We started with an antibody Fv, modelled against a YcfA family protein. The structures and binding effects that follow may be plausible, but all were computed and none measured.

The target: MVTRDFSGYDVMKVLVNKGNFERTRVRGDHVRLEWVHPDGSDVETRHVTVPLHDRVRVGTLRQIAENAGAKEFDAFCRWVDRNR

The starting design: VH: EVQLVQSGAEVKKPGESLKISCKGSGYTFTRFGIAWVRQMPGKGLEWMGMIRPKKSDTRYSPSFQGQVTISADKSITTAYLQWSSLKASDTAMYYCARSGVPSGEPFAYWGQGTLVTVSS VL: DIVMTQTPLSSPVTLGQPASISCRSSQSLDDVLNGIILSWLQQRPGQPPRLLIYKVSNRASGVPDRFSGSGAGTDFTLKISRVEAEDVGVYYCMQLFEGQATFGGGTKVEIK

Backbone model:
Amino acid sequence: MVTRDFSGYDVMKVLVNKGNFERTRVRGDHVRLEWVHPDGSDVETRHVTVPLHDRVRVGTLRQIAENAGAKEFDAFCRWVDRNR
Amino acid sequence: EVQLVQSGAEVKKPGESLKISCKGSGYTFTRFGIAWVRQMPGKGLEWMGMIRPKKSDTRYSPSFQGQVTISADKSITTAYLQWSSLKASDTAMYYCARSGVPSGEPFAYWGQGTLVTVSS
Amino acid sequence: DIVMTQTPLSSPVTLGQPASISCRSSQSLDDVLNGIILSWLQQRPGQPPRLLIYKVSNRASGVPDRFSGSGAGTDFTLKISRVEAEDVGVYYCMQLFEGQATFGGGTKVEIK
């Protein structure tokens, strides 16, 4: 069974600490993250906006996972859960 | 064609400073990272760190953090590896390599190497 | 830090016979966002390294099909189906995970 119950802070922290994303902007209750390729390349870019709510809606969580580069949503959720 | 051309061999004494270079051509320099790799005589390859030239941000292997400085000058498409005070144990071949992307061929382009010899 | 352990350290091989090189990581290299970024490099005597395999199993441009890569998790293998004289050199695995890269210690392939 895979939990999908995460705060926006959980998702943001895992993306920054384990996903090689950097915070670039905070506007209201949303944070924008930019992916930094581990080898320093800038030919591939990824941008993710994370609402800093106590609970991220599943539809938004799916969009975050896709934009972050995950191929499997359930794998993304397991990854966030074990690294939060 | 993509090329990485490194500065020539160096013979130095302990305590001296040194800055070696890696000039990239044939591609958009700011779109790719440059990594530095050390190979001590008769030994394997060691990843020292890398720079992303667009933002001038660096990452270092823990073994090399604080031991060298990696930098780049975008205007002349050149990355640098620099010591403030060389030790005899810095004697090695140093390579630069262009980092790839997840969808491409990482480390497909290497410089020819710069031999650094540090002896009294 | 992820440690990459290669075995064997030296692989003397008769011409035309297969060679198999193992690379083991100290932790899983599975990256949910990027897949496994594990490469194999060849360094012929007196030359810079050359990319052979990237992302575990993809041959780089110009690499003969006698070279193949496989693996998952912590265990990765480079195989040379029929060793030729030009294959003499040192082979390295290299991983990229969570913003850090490391090489294995190298495996020398030589003709006996």

Numbering ran sequentially along each chain. The heavy-chain loops gathered around the target loop from V36 to E44, which carried the acidic D39 and D42, while heavy-chain R52 and K55 paired with target E22 and E34. Light-chain L96 lay against the same loop, light-chain V32 and L33 met a patch around target W79, and light-chain E98 paired with target K18.

## Round 1: Light-chain L33K

Light-chain L33K gave a far poorer predicted binder. The leucine had nestled against target G19, A68, A70, F76 and W79, its backbone hydrogen-bonded to R46. With lysine, the antibody could not be placed reliably, probably because that largely nonpolar patch offered little to a buried charge.

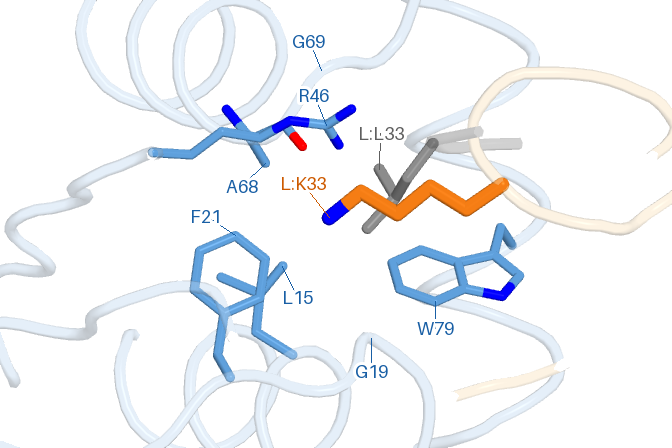
Light-chain L33K near target G19, A68 and W79, with the old side chain gray, the new one orange and the target blue. Here and below, any dashes link polar atoms that lie close in one sampled model; the discussion ignores those that don't recur across predictions.

## Round 2: Heavy-chain R59D

Heavy-chain R59D ranked lower than the start. Arginine had hydrogen-bonded to target N20, whereas aspartate found no lasting partner, and the backbone bond between heavy-chain G33 and target G40 also disappeared. Aspartate was probably too short, and its charge may have suited this acidic neighborhood poorly.

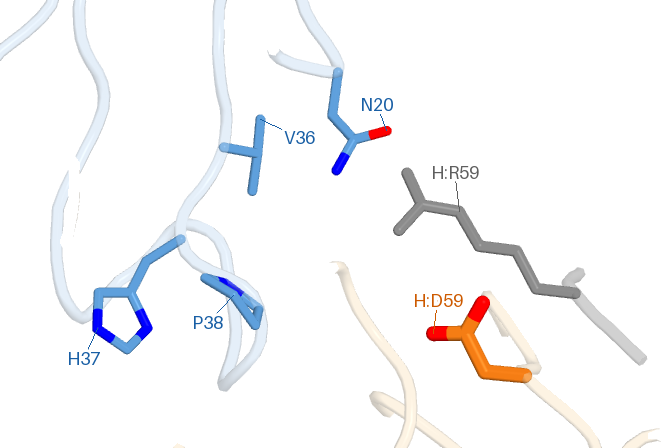
Heavy-chain R59D with target N20, V36, H37 and P38.

## Round 3: Light-chain L33A

With light-chain L33A, the design ranked far lower. Again no dependable pose emerged. Alanine added no charge, so losing leucine's nonpolar bulk was apparently damaging enough.

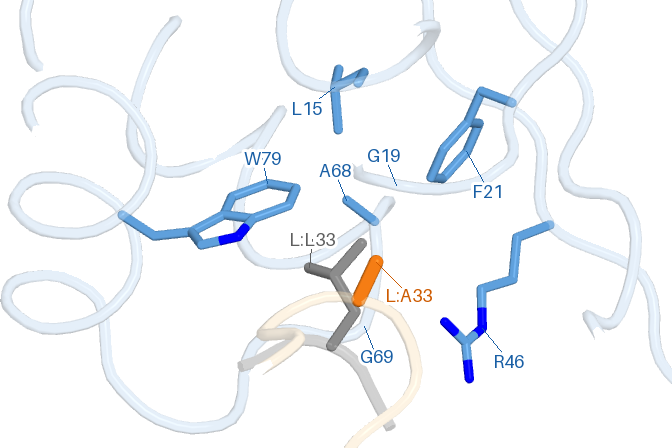
Light-chain L33A with target G19, A68 and W79.

## Round 4: Heavy-chain S99G

Heavy-chain S99G ranked about level with the start and was not kept. Serine had rested on target D39 and hydrogen-bonded to its backbone, while glycine only grazed it. That bond seemed to contribute little.

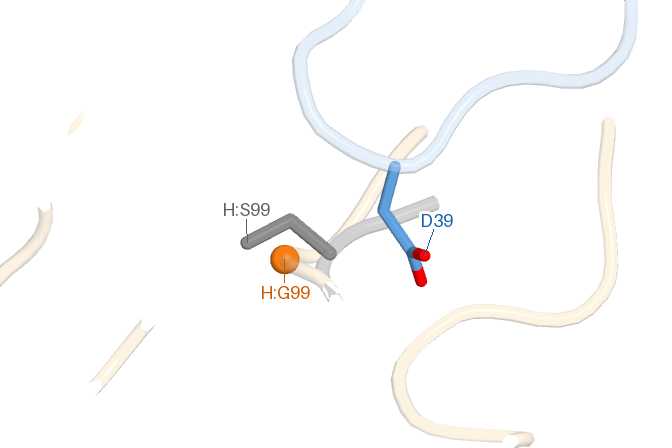
Heavy-chain S99G beside target D39.

## Round 5: Light-chain L33D

Light-chain L33D was a much poorer predicted binder. Its placement was uncertain, but burying a carboxylate where leucine had met target F76 and W79 would likely have meant shedding water with little in return.

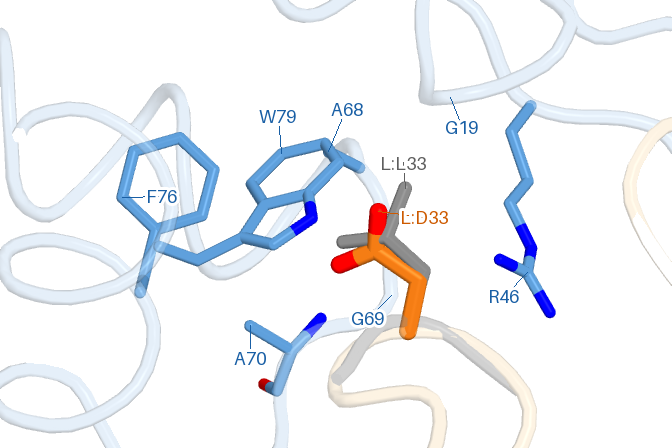
Light-chain L33D with target A70, F76 and W79.

## Round 6: Heavy-chain G100T

Heavy-chain G100T left the ranking essentially unchanged. Threonine retained the backbone hydrogen bond to target D39 and added one from its side chain, which perhaps merely replaced a bond to water. We stayed with the starting design.

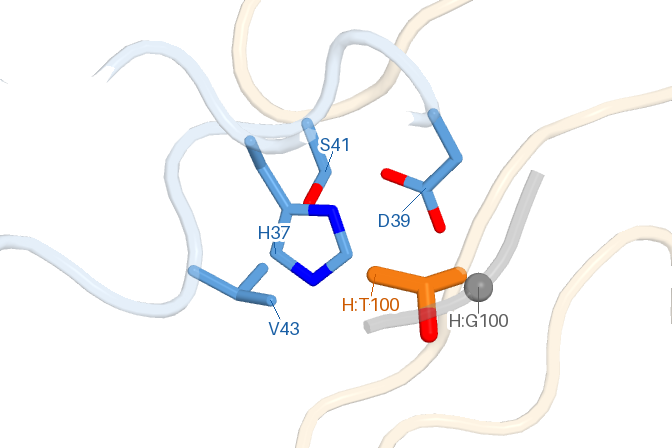
Heavy-chain G100T with target H37, D39, S41 and V43.

## Round 7: Light-chain A101T

Light-chain A101T ranked higher and became the best design so far. Neither alanine nor threonine made sustained contact with the target, so the contacts did not explain the gain.

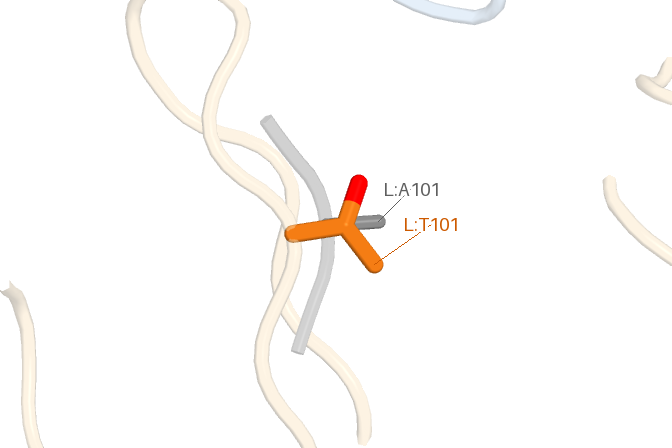
Light-chain A101T, with no target residue near enough to draw.

## Round 8: Light-chain G99R

Light-chain G99R ranked alongside the best design so far and was set aside. Glycine had brushed target N20 and P38; arginine lay against N20 and hydrogen-bonded to it and to the V16 backbone. The cost of ordering a long, flexible side chain may have cancelled the benefit.

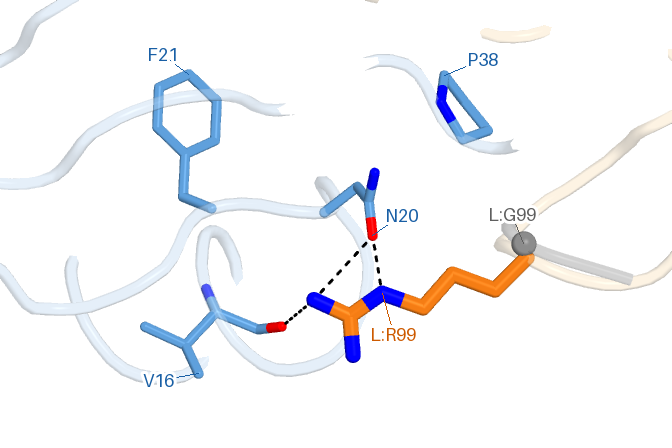
Light-chain G99R with target V16, N20, F21 and P38.

## Round 9: Light-chain L33Y

Light-chain L33Y ranked far lower. No trustworthy pose replaced leucine's fit against the target. The patch around target W79 seemed to care about shape as well as polarity, and tyrosine's rigid, hydroxyl-tipped ring may simply not have fitted.

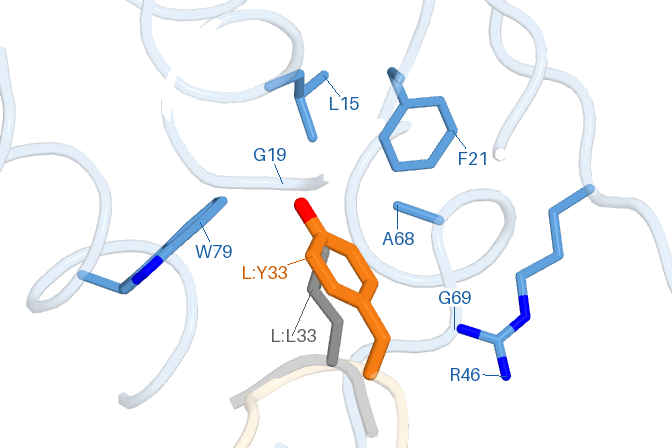
Light-chain L33Y with target F21, A68 and W79.

## Round 10: Heavy-chain P102S

Heavy-chain P102S produced a better predicted binder and was carried forward with light-chain A101T. Proline had contacted target H37, V43 and E44, with a backbone hydrogen bond to H37; serine only skimmed D39 and V43. Next door, however, heavy-chain S103 gained a hydrogen bond to target H37, and heavy-chain R31 and F32 rearranged their contacts along the target loop. Removing proline's constraint may have let its neighbors settle more favorably.

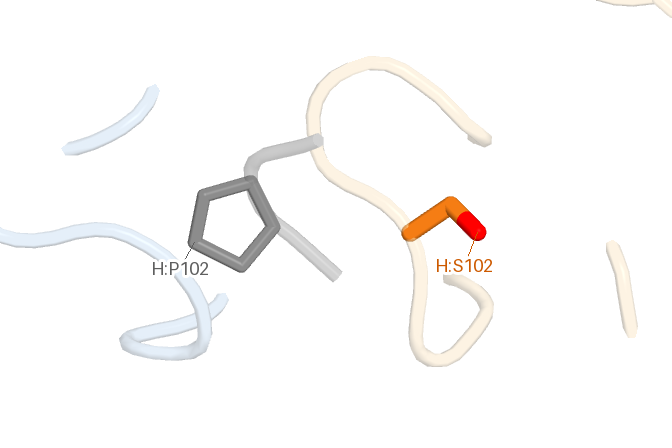
Heavy-chain P102S, with no target residue close enough to show.

## Round 11: Light-chain E98K

Light-chain E98K made a poorer predicted binder. Glutamate by then only lightly touched target K18 and N20, while lysine hydrogen-bonded to V16, N20 and F21 and reached E22 and V36. But the pose shifted, and heavy-chain R31 and R52 lost their salt bridges to target D42 and E22. Those losses may have outweighed the gains, which included a bridge from heavy-chain R59 to target E22.

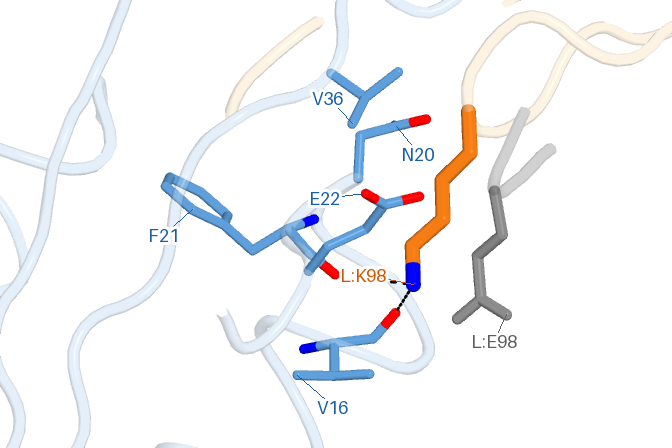
Light-chain E98K with target V16, N20, F21, E22 and V36.

## Round 12: Light-chain L96K

With light-chain L96K, the design ranked higher, and the mutation was kept. Like leucine, lysine lay against target P38 and D39, but it added a hydrogen bond to the P38 backbone and a salt bridge to D39. Its hydrocarbon stem apparently preserved the packing while its charged tip answered the acid. Heavy-chain G33, K55 and R59 gained polar contacts too.

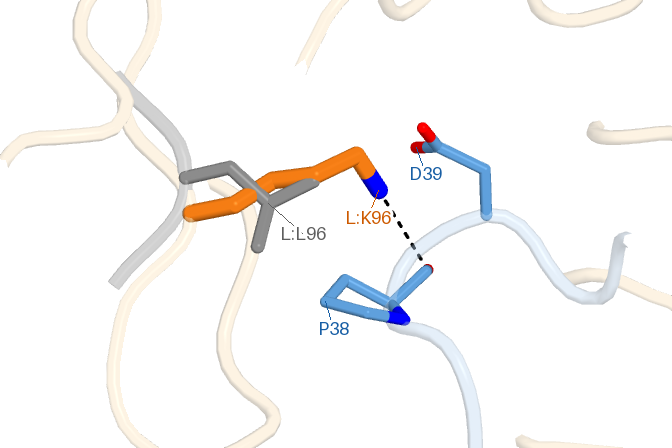
Light-chain L96K beside target P38 and D39.

## Round 13: Light-chain K96A

Light-chain K96A ranked lower than the best design so far. Alanine gave up lysine's contacts with target P38 and D39, and heavy-chain M50 also came away from D39. This supported the idea that the position benefited from reach and charge.

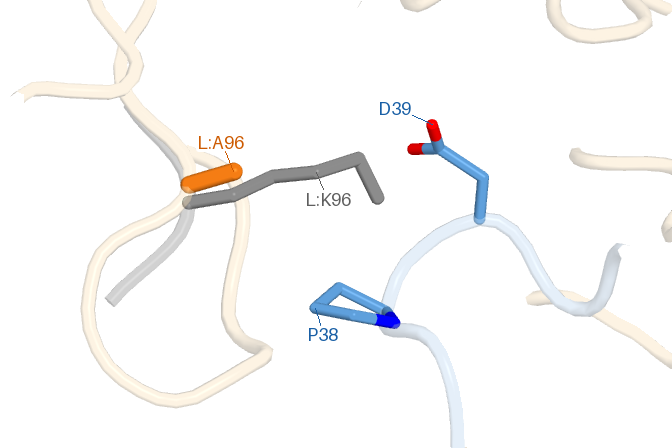
Light-chain K96A beside target P38 and D39.

## Round 14: Heavy-chain S99K

Heavy-chain S99K was a poorer predicted binder. Serine had touched target D39; lysine spread across H37, D39 and S41 and formed a salt bridge with E44. Meanwhile, light-chain K96 lost its bond to the target P38 backbone, suggesting that the added bulk disturbed the loop's seating.

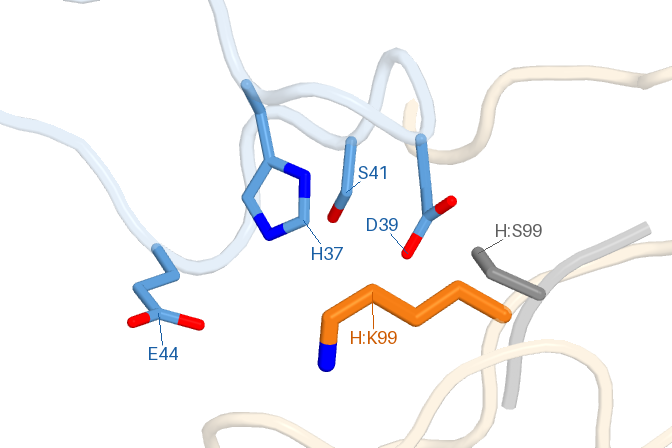
Heavy-chain S99K with target H37, D39, S41 and E44.

## Round 15: Heavy-chain S99Y

Heavy-chain S99Y sent the design far lower in the ranking. Tyrosine still met target D39, but heavy-chain G33 lost its backbone bond to target G40, and heavy-chain R52 and K55 lost their bridges to target E22 and E34. With glycine tolerated and lysine disfavored, crowding was the likeliest reading.

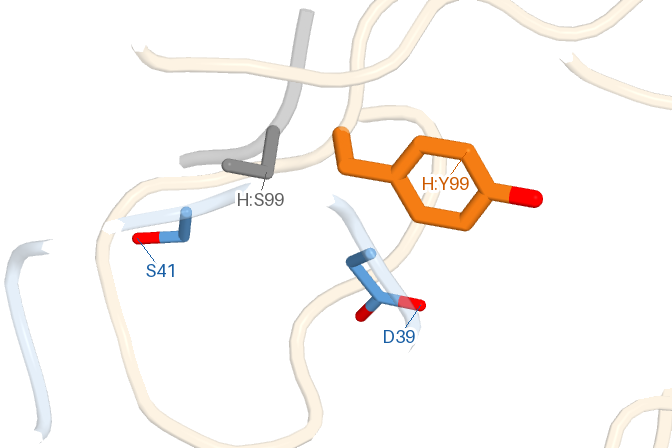
Heavy-chain S99Y with target D39 and S41.

## Round 16: Heavy-chain P106Q

Heavy-chain P106Q ranked lower. Both residues only grazed target D39, yet heavy-chain R52 and S103 lost their bonds to target E22 and E44, and light-chain K96 lost its packing against D39. This proline may have helped by holding its own loop in shape.

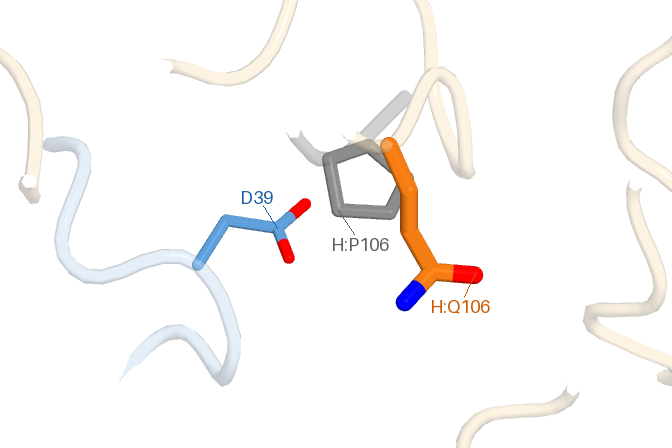
Heavy-chain P106Q beside target D39.

## The resulting design

The best design overall combined light-chain L96K/A101T with heavy-chain P102S, and it was a far better predicted binder than the start, with a confidently modelled interface.

Its sequence: VH: EVQLVQSGAEVKKPGESLKISCKGSGYTFTRFGIAWVRQMPGKGLEWMGMIRPKKSDTRYSPSFQGQVTISADKSITTAYLQWSSLKASDTAMYYCARSGVSSGEPFAYWGQGTLVTVSS VL: DIVMTQTPLSSPVTLGQPASISCRSSQSLDDVLNGIILSWLQQRPGQPPRLLIYKVSNRASGVPDRFSGSGAGTDFTLKISRVEAEDVGVYYCMQKFEGQTTFGGGTKVEIK

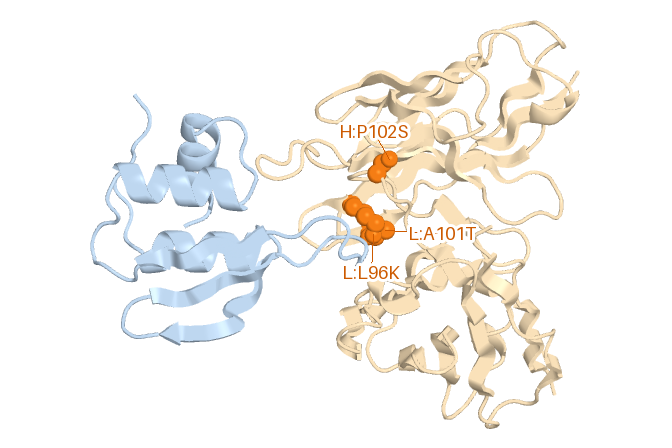
The whole final complex, with the target pale blue, the binder pale orange and the side chains that differ from the start as orange spheres.

So what did this target want? The predictions favored leucine at light-chain 33, against the nonpolar patch around target F76 and W79, and lysine at light-chain 96, against P38 and D39. They favored arginine over aspartate at heavy-chain 59, facing target N20, and poses that kept heavy-chain R52 and K55 paired with target glutamates.

Around those contacts, they preferred a small residue at heavy-chain 99, serine at 102 and proline at 106, along with threonine at light-chain 101 for reasons that remained unclear. The changes to avoid were charged, tiny or aromatic replacements at light-chain 33, bulk at heavy-chain 99, and charge reversal at heavy-chain 59 or light-chain 98, even where the new side chain made more contacts of its own.